How can a small protein grip a surface made largely of β-strands and loops? This site, on a glycine N-acyltransferase-like protein from Amniota, offers backbone groups that need hydrogen-bond partners, interspersed with greasy and charged side chains. A binder has to accommodate all of them at once.

The target sequence is: MLVLSCSSKLLALEKILKNHFPESLKVYGAVMNINRGNPFQKEVVLDSWPDFKAIITRRQREAEADYLDHYTNAYAVFYKDVRAYQQLLEEQDVINWDQVFQIQGLQTELYDASRAVACSKQLDVKLASFKAVHFPPISSLPDSSFLYVNPALHLGKDLLLI

The starting binder, a 76-residue minibinder, is: QILLKGTTMKSSFVLFRKKDDESSSDDDDEIEFDVTVIAQEDKNGDVKFAAIDKNGKVTILDDFDEGFNAYMRKLQ

All structures and outcomes here are computed, with binding predicted from a model's score for the interface and never measured. Every edit is to the binder and is made on the running best, initially the starting design.

What does A39S do? Binder A39, in strand 3, rests against target H134 and pairs its backbone with target V133 and F135.

Result: The prediction is essentially unchanged, so alanine stays. Serine keeps the pairing and adds hydrogen bonds to H134 and the V133 backbone. These may only repay the cost of taking a hydroxyl out of water.

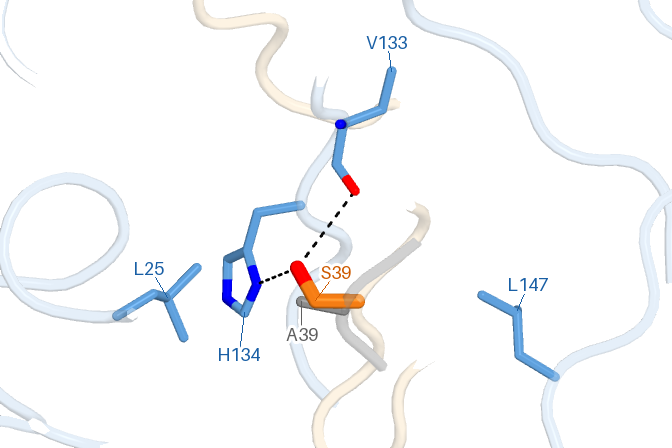
A39S near target V133 and H134, with the old side chain gray, the new one orange and target residues blue. The close-ups each come from a single predicted structure, whose polar contacts are dashed; the discussion ignores those that don't recur across predictions.

How does S12G fare? Binder S12, in strand 2, makes a backbone hydrogen bond to target G105.

Result: The two designs are level by the score, and serine remains. Glycine makes the same bond, which suggests that the serine side chain contributes little.

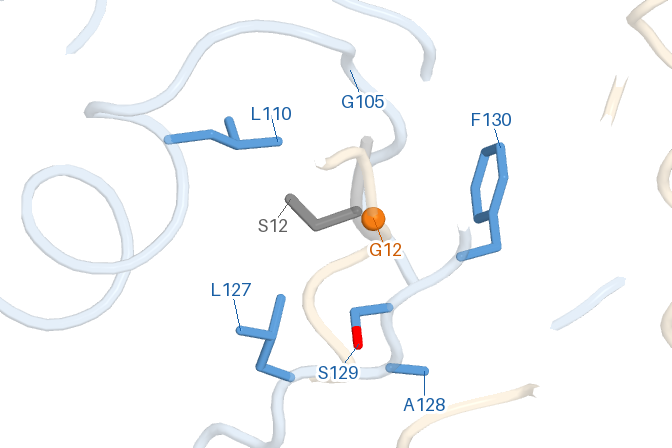
S12G with target G105, L110 and L127 to F130.

What follows from D29A? Binder D29 lies in a loop, its backbone hydrogen-bonded to target L127.

Result: No change in affinity is expected, and the edit is dropped. Alanine loses the bond and only grazes target K126, while binder K18 gains a salt bridge to target D98. The loop's bond seems dispensable or easily offset.

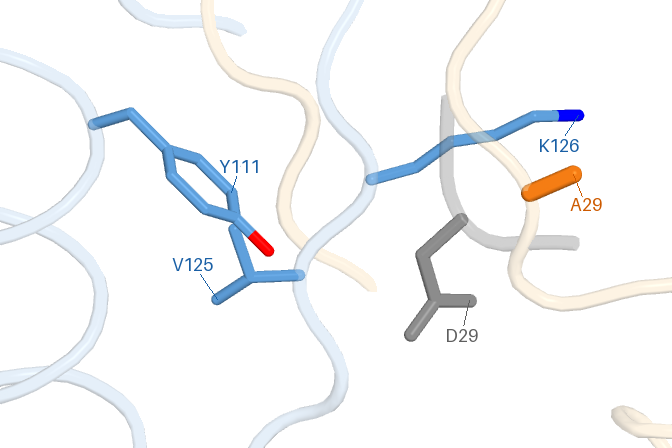
D29A with target Y111, V125 and K126.

Does G45E alter the prediction? Binder G45, in strand 4, hydrogen-bonds through its backbone to target K18.

Result: It is a tie, and glycine stays. The backbone bond survives, but glutamate forms no salt bridge with the lysine. Opposite charges can be neighbours without pairing.

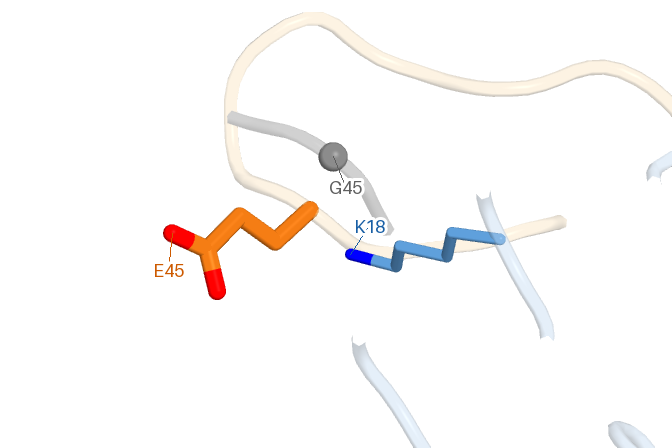
G45E beside target K18.

What happens with Q76R? The binder's terminal Q76 lies against target Y71 and hydrogen-bonds to it.

Result: The design scores about the same and is set aside. Arginine scarcely reaches Y71, and small contacts come and go elsewhere. The hold made by this chain end is probably minor.

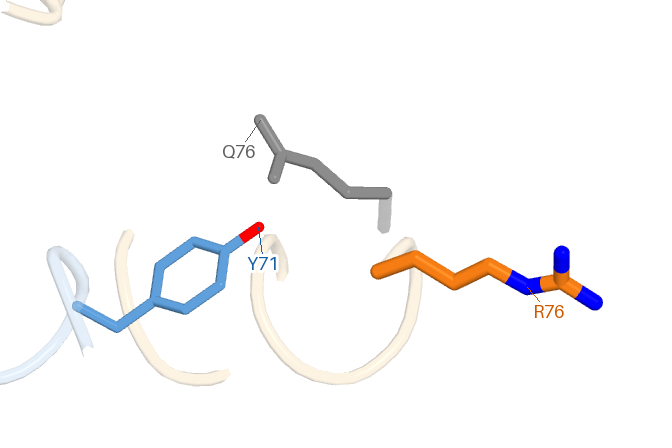
Q76R near target Y71, with the old binder laid onto the new pose.

What is the effect of R73G? Binder R73, in the helix, forms a salt bridge with target D69 and leans on target Y71.

Result: Predicted affinity holds steady, and arginine is retained. Glycine gives up the bridge and nearly all contact with Y71. A surface salt bridge competes with water and may be worth little, though new contacts by binder I38 and Q40 could mask a loss.

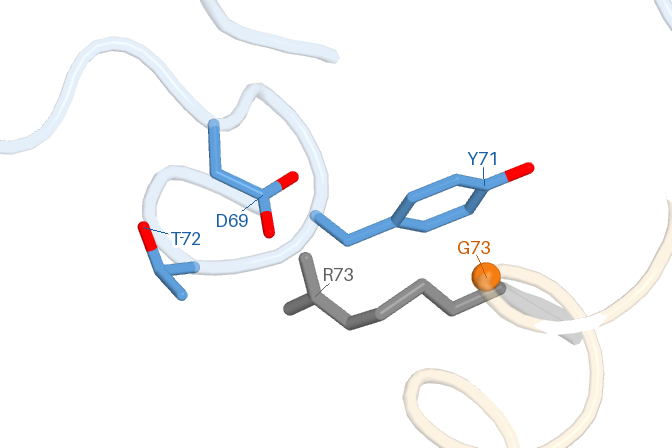
R73G with target D69, Y71 and T72.

How does T36I compare? Binder T36, in strand 3, touches target K131.

Result: Neither design comes out ahead, so threonine stays. Isoleucine meets the same lysine. Both residues are β-branched and suit a strand, which may make them interchangeable here.

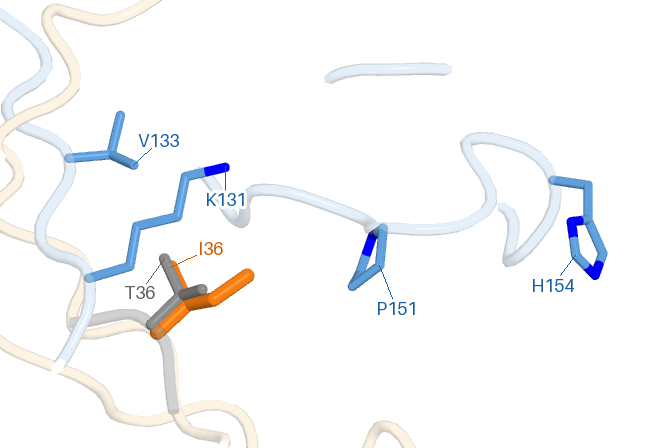
T36I with target K131, V133, P151 and H154.

What comes of D42E? Binder D42, in strand 3, just brushes target P137 and D143.

Result: The score hardly moves, and the edit is not kept. The longer glutamate hydrogen-bonds to the backbone of target S144, but also brings its negative charge against D143. Attraction and repulsion may cancel.

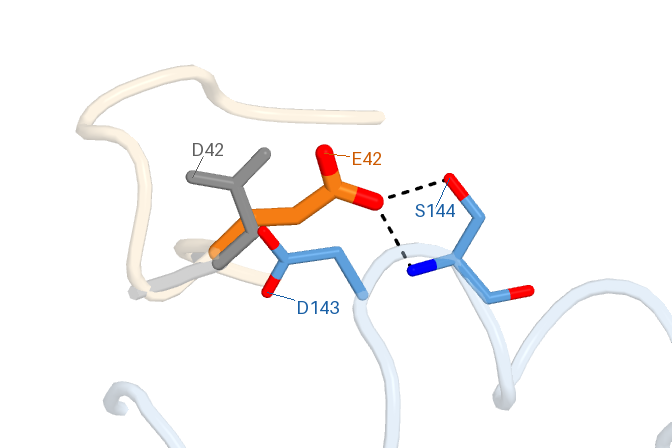
D42E with target D143 and S144.

How does the design respond to R17W? Binder R17, in strand 2, pairs its backbone with target D124 and sits near the like-charged target K126.

Result: The prediction shows a draw, leaving arginine in place. Tryptophan keeps the pairing, removes the repulsion and spreads over target V100 and D124 to K126. Binder V14 loses touch with target L110, but the contacts do not clearly explain the lack of gain.

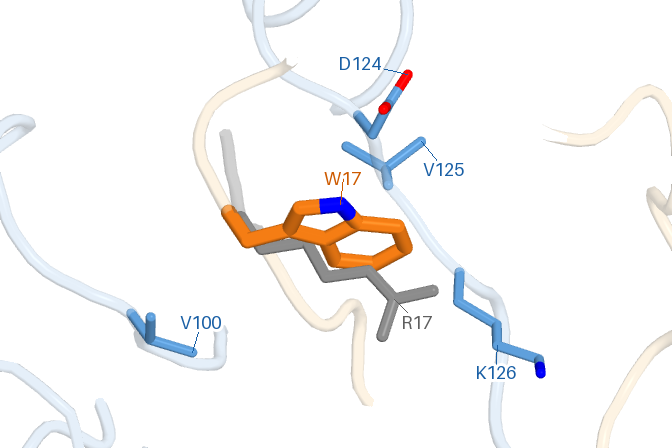
R17W with target V100, D124, V125 and K126.

What does I2M change? Binder I2, in strand 1, pairs its backbone with the target's terminal I162.

Result: Expected affinity is much the same, and isoleucine stays. Methionine preserves the pairing and adds contact with I162. Extra packing between chain ends, which are often mobile, may count for little.

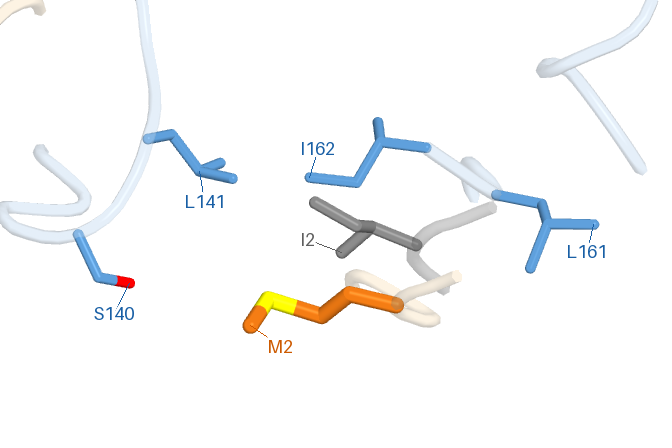
I2M with target S140, L141, L161 and I162.

Where does L15D leave the design? Binder L15, in strand 2, touches target H70 and K126 and pairs its backbone with K126.

Result: It is on a par with the running best and is not adopted. Aspartate retains the pairing and hydrogen-bonds to H70, while the binder's first strand shifts along the target's tail. Polar neighbours probably let this position accept either a greasy or a charged residue.

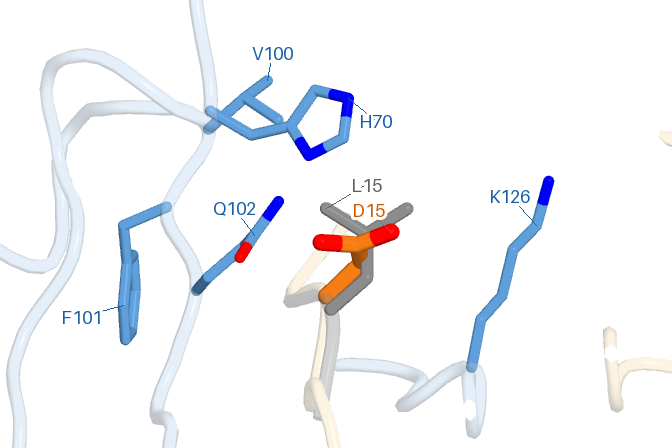
L15D with target H70, V100 to Q102 and K126.

What does S12Y do? Binder S12 engages the target only through its backbone bond to G105.

Result: This design is superior by the score and becomes the running best. Tyrosine keeps the bond and lies against target L106, Q107, T108, L127 and S129. Since removing the serine side chain made no difference, the likely explanation is that the ring covers surface that neither small residue reaches. This mixed patch suits an aromatic with a polar tip.

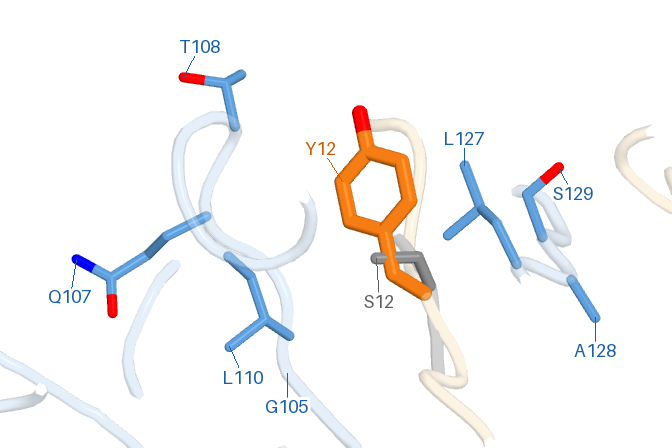
S12Y with target G105, Q107, T108, L110 and L127 to S129.

With Y12 carried forward, how does G45L fare? The backbone of binder G45 now hydrogen-bonds to target K18 and Y28.

Result: The prediction stays level, and glycine is kept. Leucine preserves both bonds and settles against K18. Together with the glutamate result, this suggests that side-chain identity matters little here.

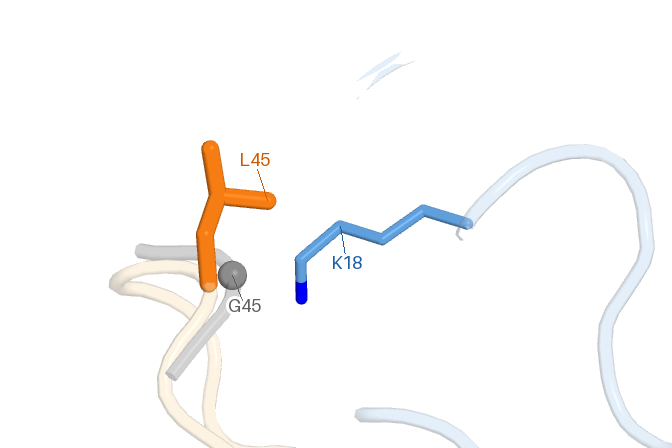
G45L beside target K18.

What is predicted for D28E? Binder D28 sits in a loop with no lasting contact to the target.

Result: The designs are evenly matched, so aspartate remains. Glutamate finds no regular partner either, and the same charge on a slightly longer arm presumably goes unnoticed.

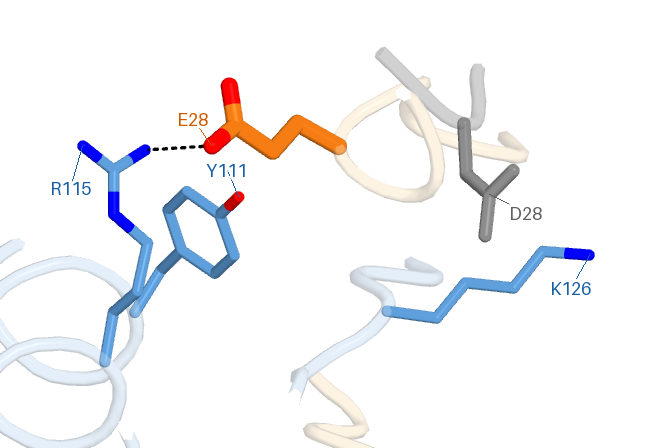
D28E with target Y111, R115 and K126.

What happens with F13Y? Binder F13, in strand 2, contacts target Y71, Q104, A128 and F130 and pairs its backbone with A128.

Result: No shift in affinity is expected, and the edit is dropped. Tyrosine keeps the pairing and Q104 and picks up target Q102, but loses side-chain contact with Y71, A128 and F130. It appears to trade greasy neighbours for polar ones at little net cost.

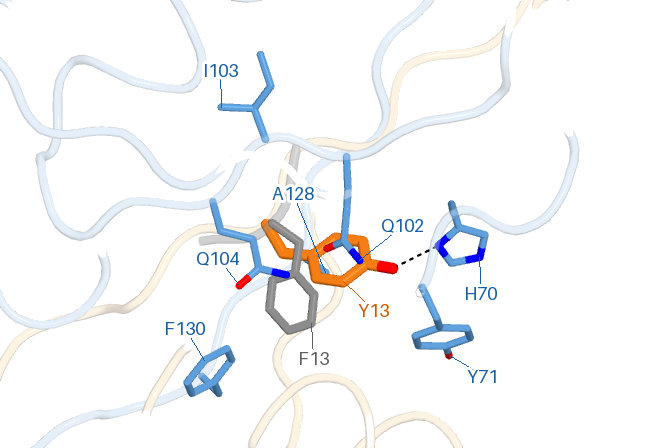
F13Y with target H70, Y71, Q102 to Q104, A128 and F130.

How does Q40D compare? Binder Q40, in strand 3, nestles against target F146 and L147 and hydrogen-bonds to the L147 backbone.

Result: The design comes out behind in the prediction, and glutamine stays. Aspartate instead touches target L155 and forms a salt bridge with target K157, while binder Q1 and I2 lose their hold on target L161 and I162. Aspartate is shorter and has no side-chain hydrogen to donate, so it probably cannot secure the F146 and L147 segment. The new bridge apparently does not make up the difference.

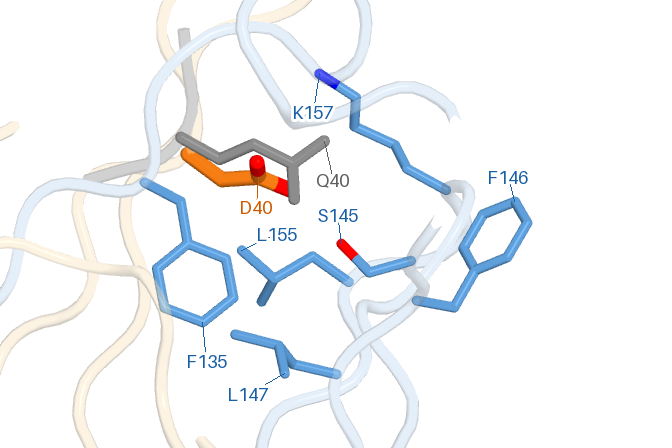
Q40D with target F135, S145 to L147, L155 and K157.

What follows from K43N? Binder K43, in a loop, lies against target D143 and forms a salt bridge with it.

Result: The score cannot separate the two, and lysine is retained. Asparagine hydrogen-bonds to D143 and to the backbone of target I138 and L141. These neutral bonds seem a fair exchange for the charge pair.

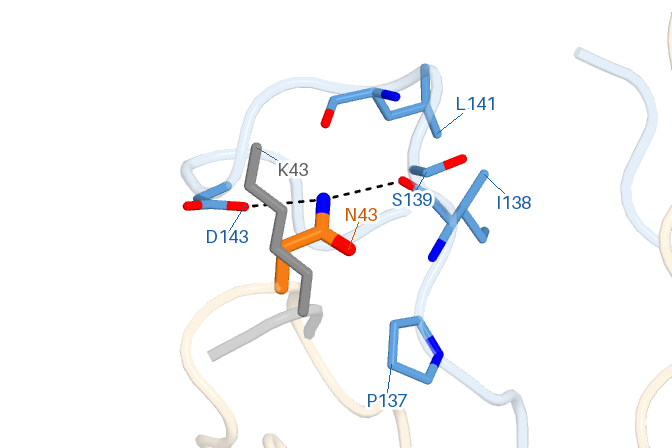
K43N with target P137 to S139, L141 and D143.

What is the effect of F13M? The ring of binder F13 sits among target Y71, Q104, A128 and F130, with its backbone paired to A128.

Result: The edit is expected to enhance affinity, and this design becomes the running best. Methionine keeps the pairing and the contacts with Y71, A128 and F130, but leaves Q104. It gains no partner, so the contacts alone do not explain the result. A slim, flexible side chain may fit between the target's aromatics more comfortably than the rigid ring of phenylalanine or tyrosine.

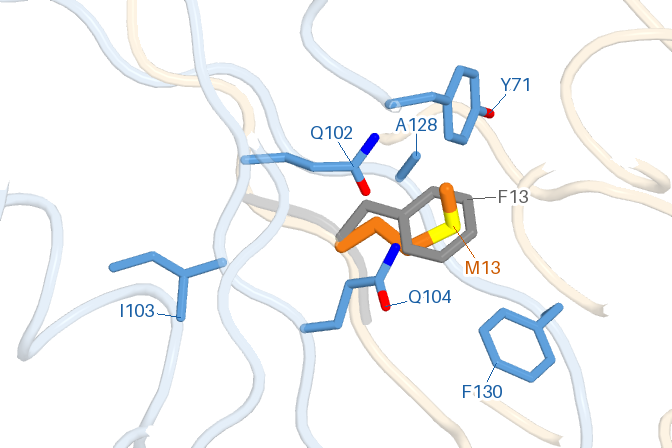
F13M with target Y71, Q102 to Q104, A128 and F130.

With Y12 and M13 in place, what does K18S do? Binder K18, in strand 2, only skims target L123.

Result: Predicted affinity is unchanged, and lysine stays. Serine is just as marginal a neighbour to L123, so this position seems to contribute little.

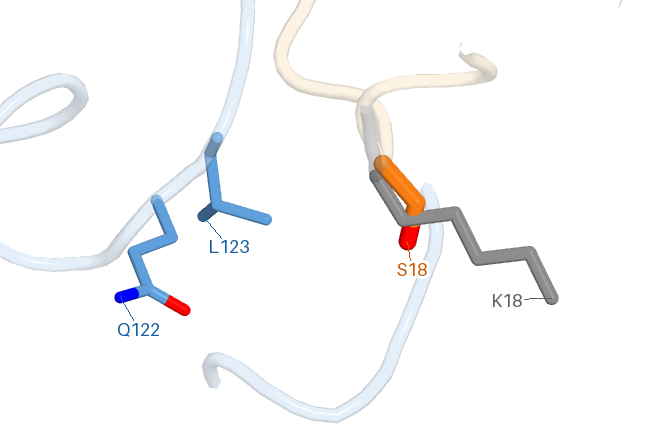
K18S with target Q122 and L123.

The best design overall is S12Y+F13M, which is superior to the start by the score and has a confidently predicted interface. Its sequence is: QILLKGTTMKSYMVLFRKKDDESSSDDDDEIEFDVTVIAQEDKNGDVKFAAIDKNGKVTILDDFDEGFNAYMRKLQ

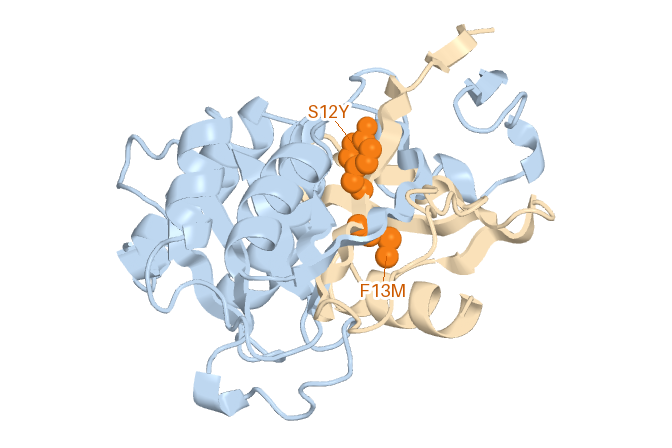
The whole final complex, with the target pale blue, the binder pale orange and the side chains that differ from the start as orange spheres.

What, then, does this target want? The predictions favor extensive backbone pairing: binder strand 2 with target F101 to G105 and D124 to H134, and strand 3 with target K131 to F135. Binder M9, V14, F16 and F64 supply hydrophobic contacts, and E66 forms salt bridges with target K42 and R59, although no edit tests these positions.

Among side chains, the predictions favor a large aromatic, tyrosine, at binder position 12, covering target L106 to T108 and L127. At 13 they favor flexible, nonpolar methionine beside target Y71 and F130. At 40 they favor glutamine, long and neutral, which can bond to the target backbone around L147.

The substitution to avoid is aspartate at binder position 40, even though it offers a salt bridge. The edits tried at the chain ends, in the loops and at positions such as 17, 42 and 45 leave predicted affinity about the same, so an added contact should not be assumed to be a gain.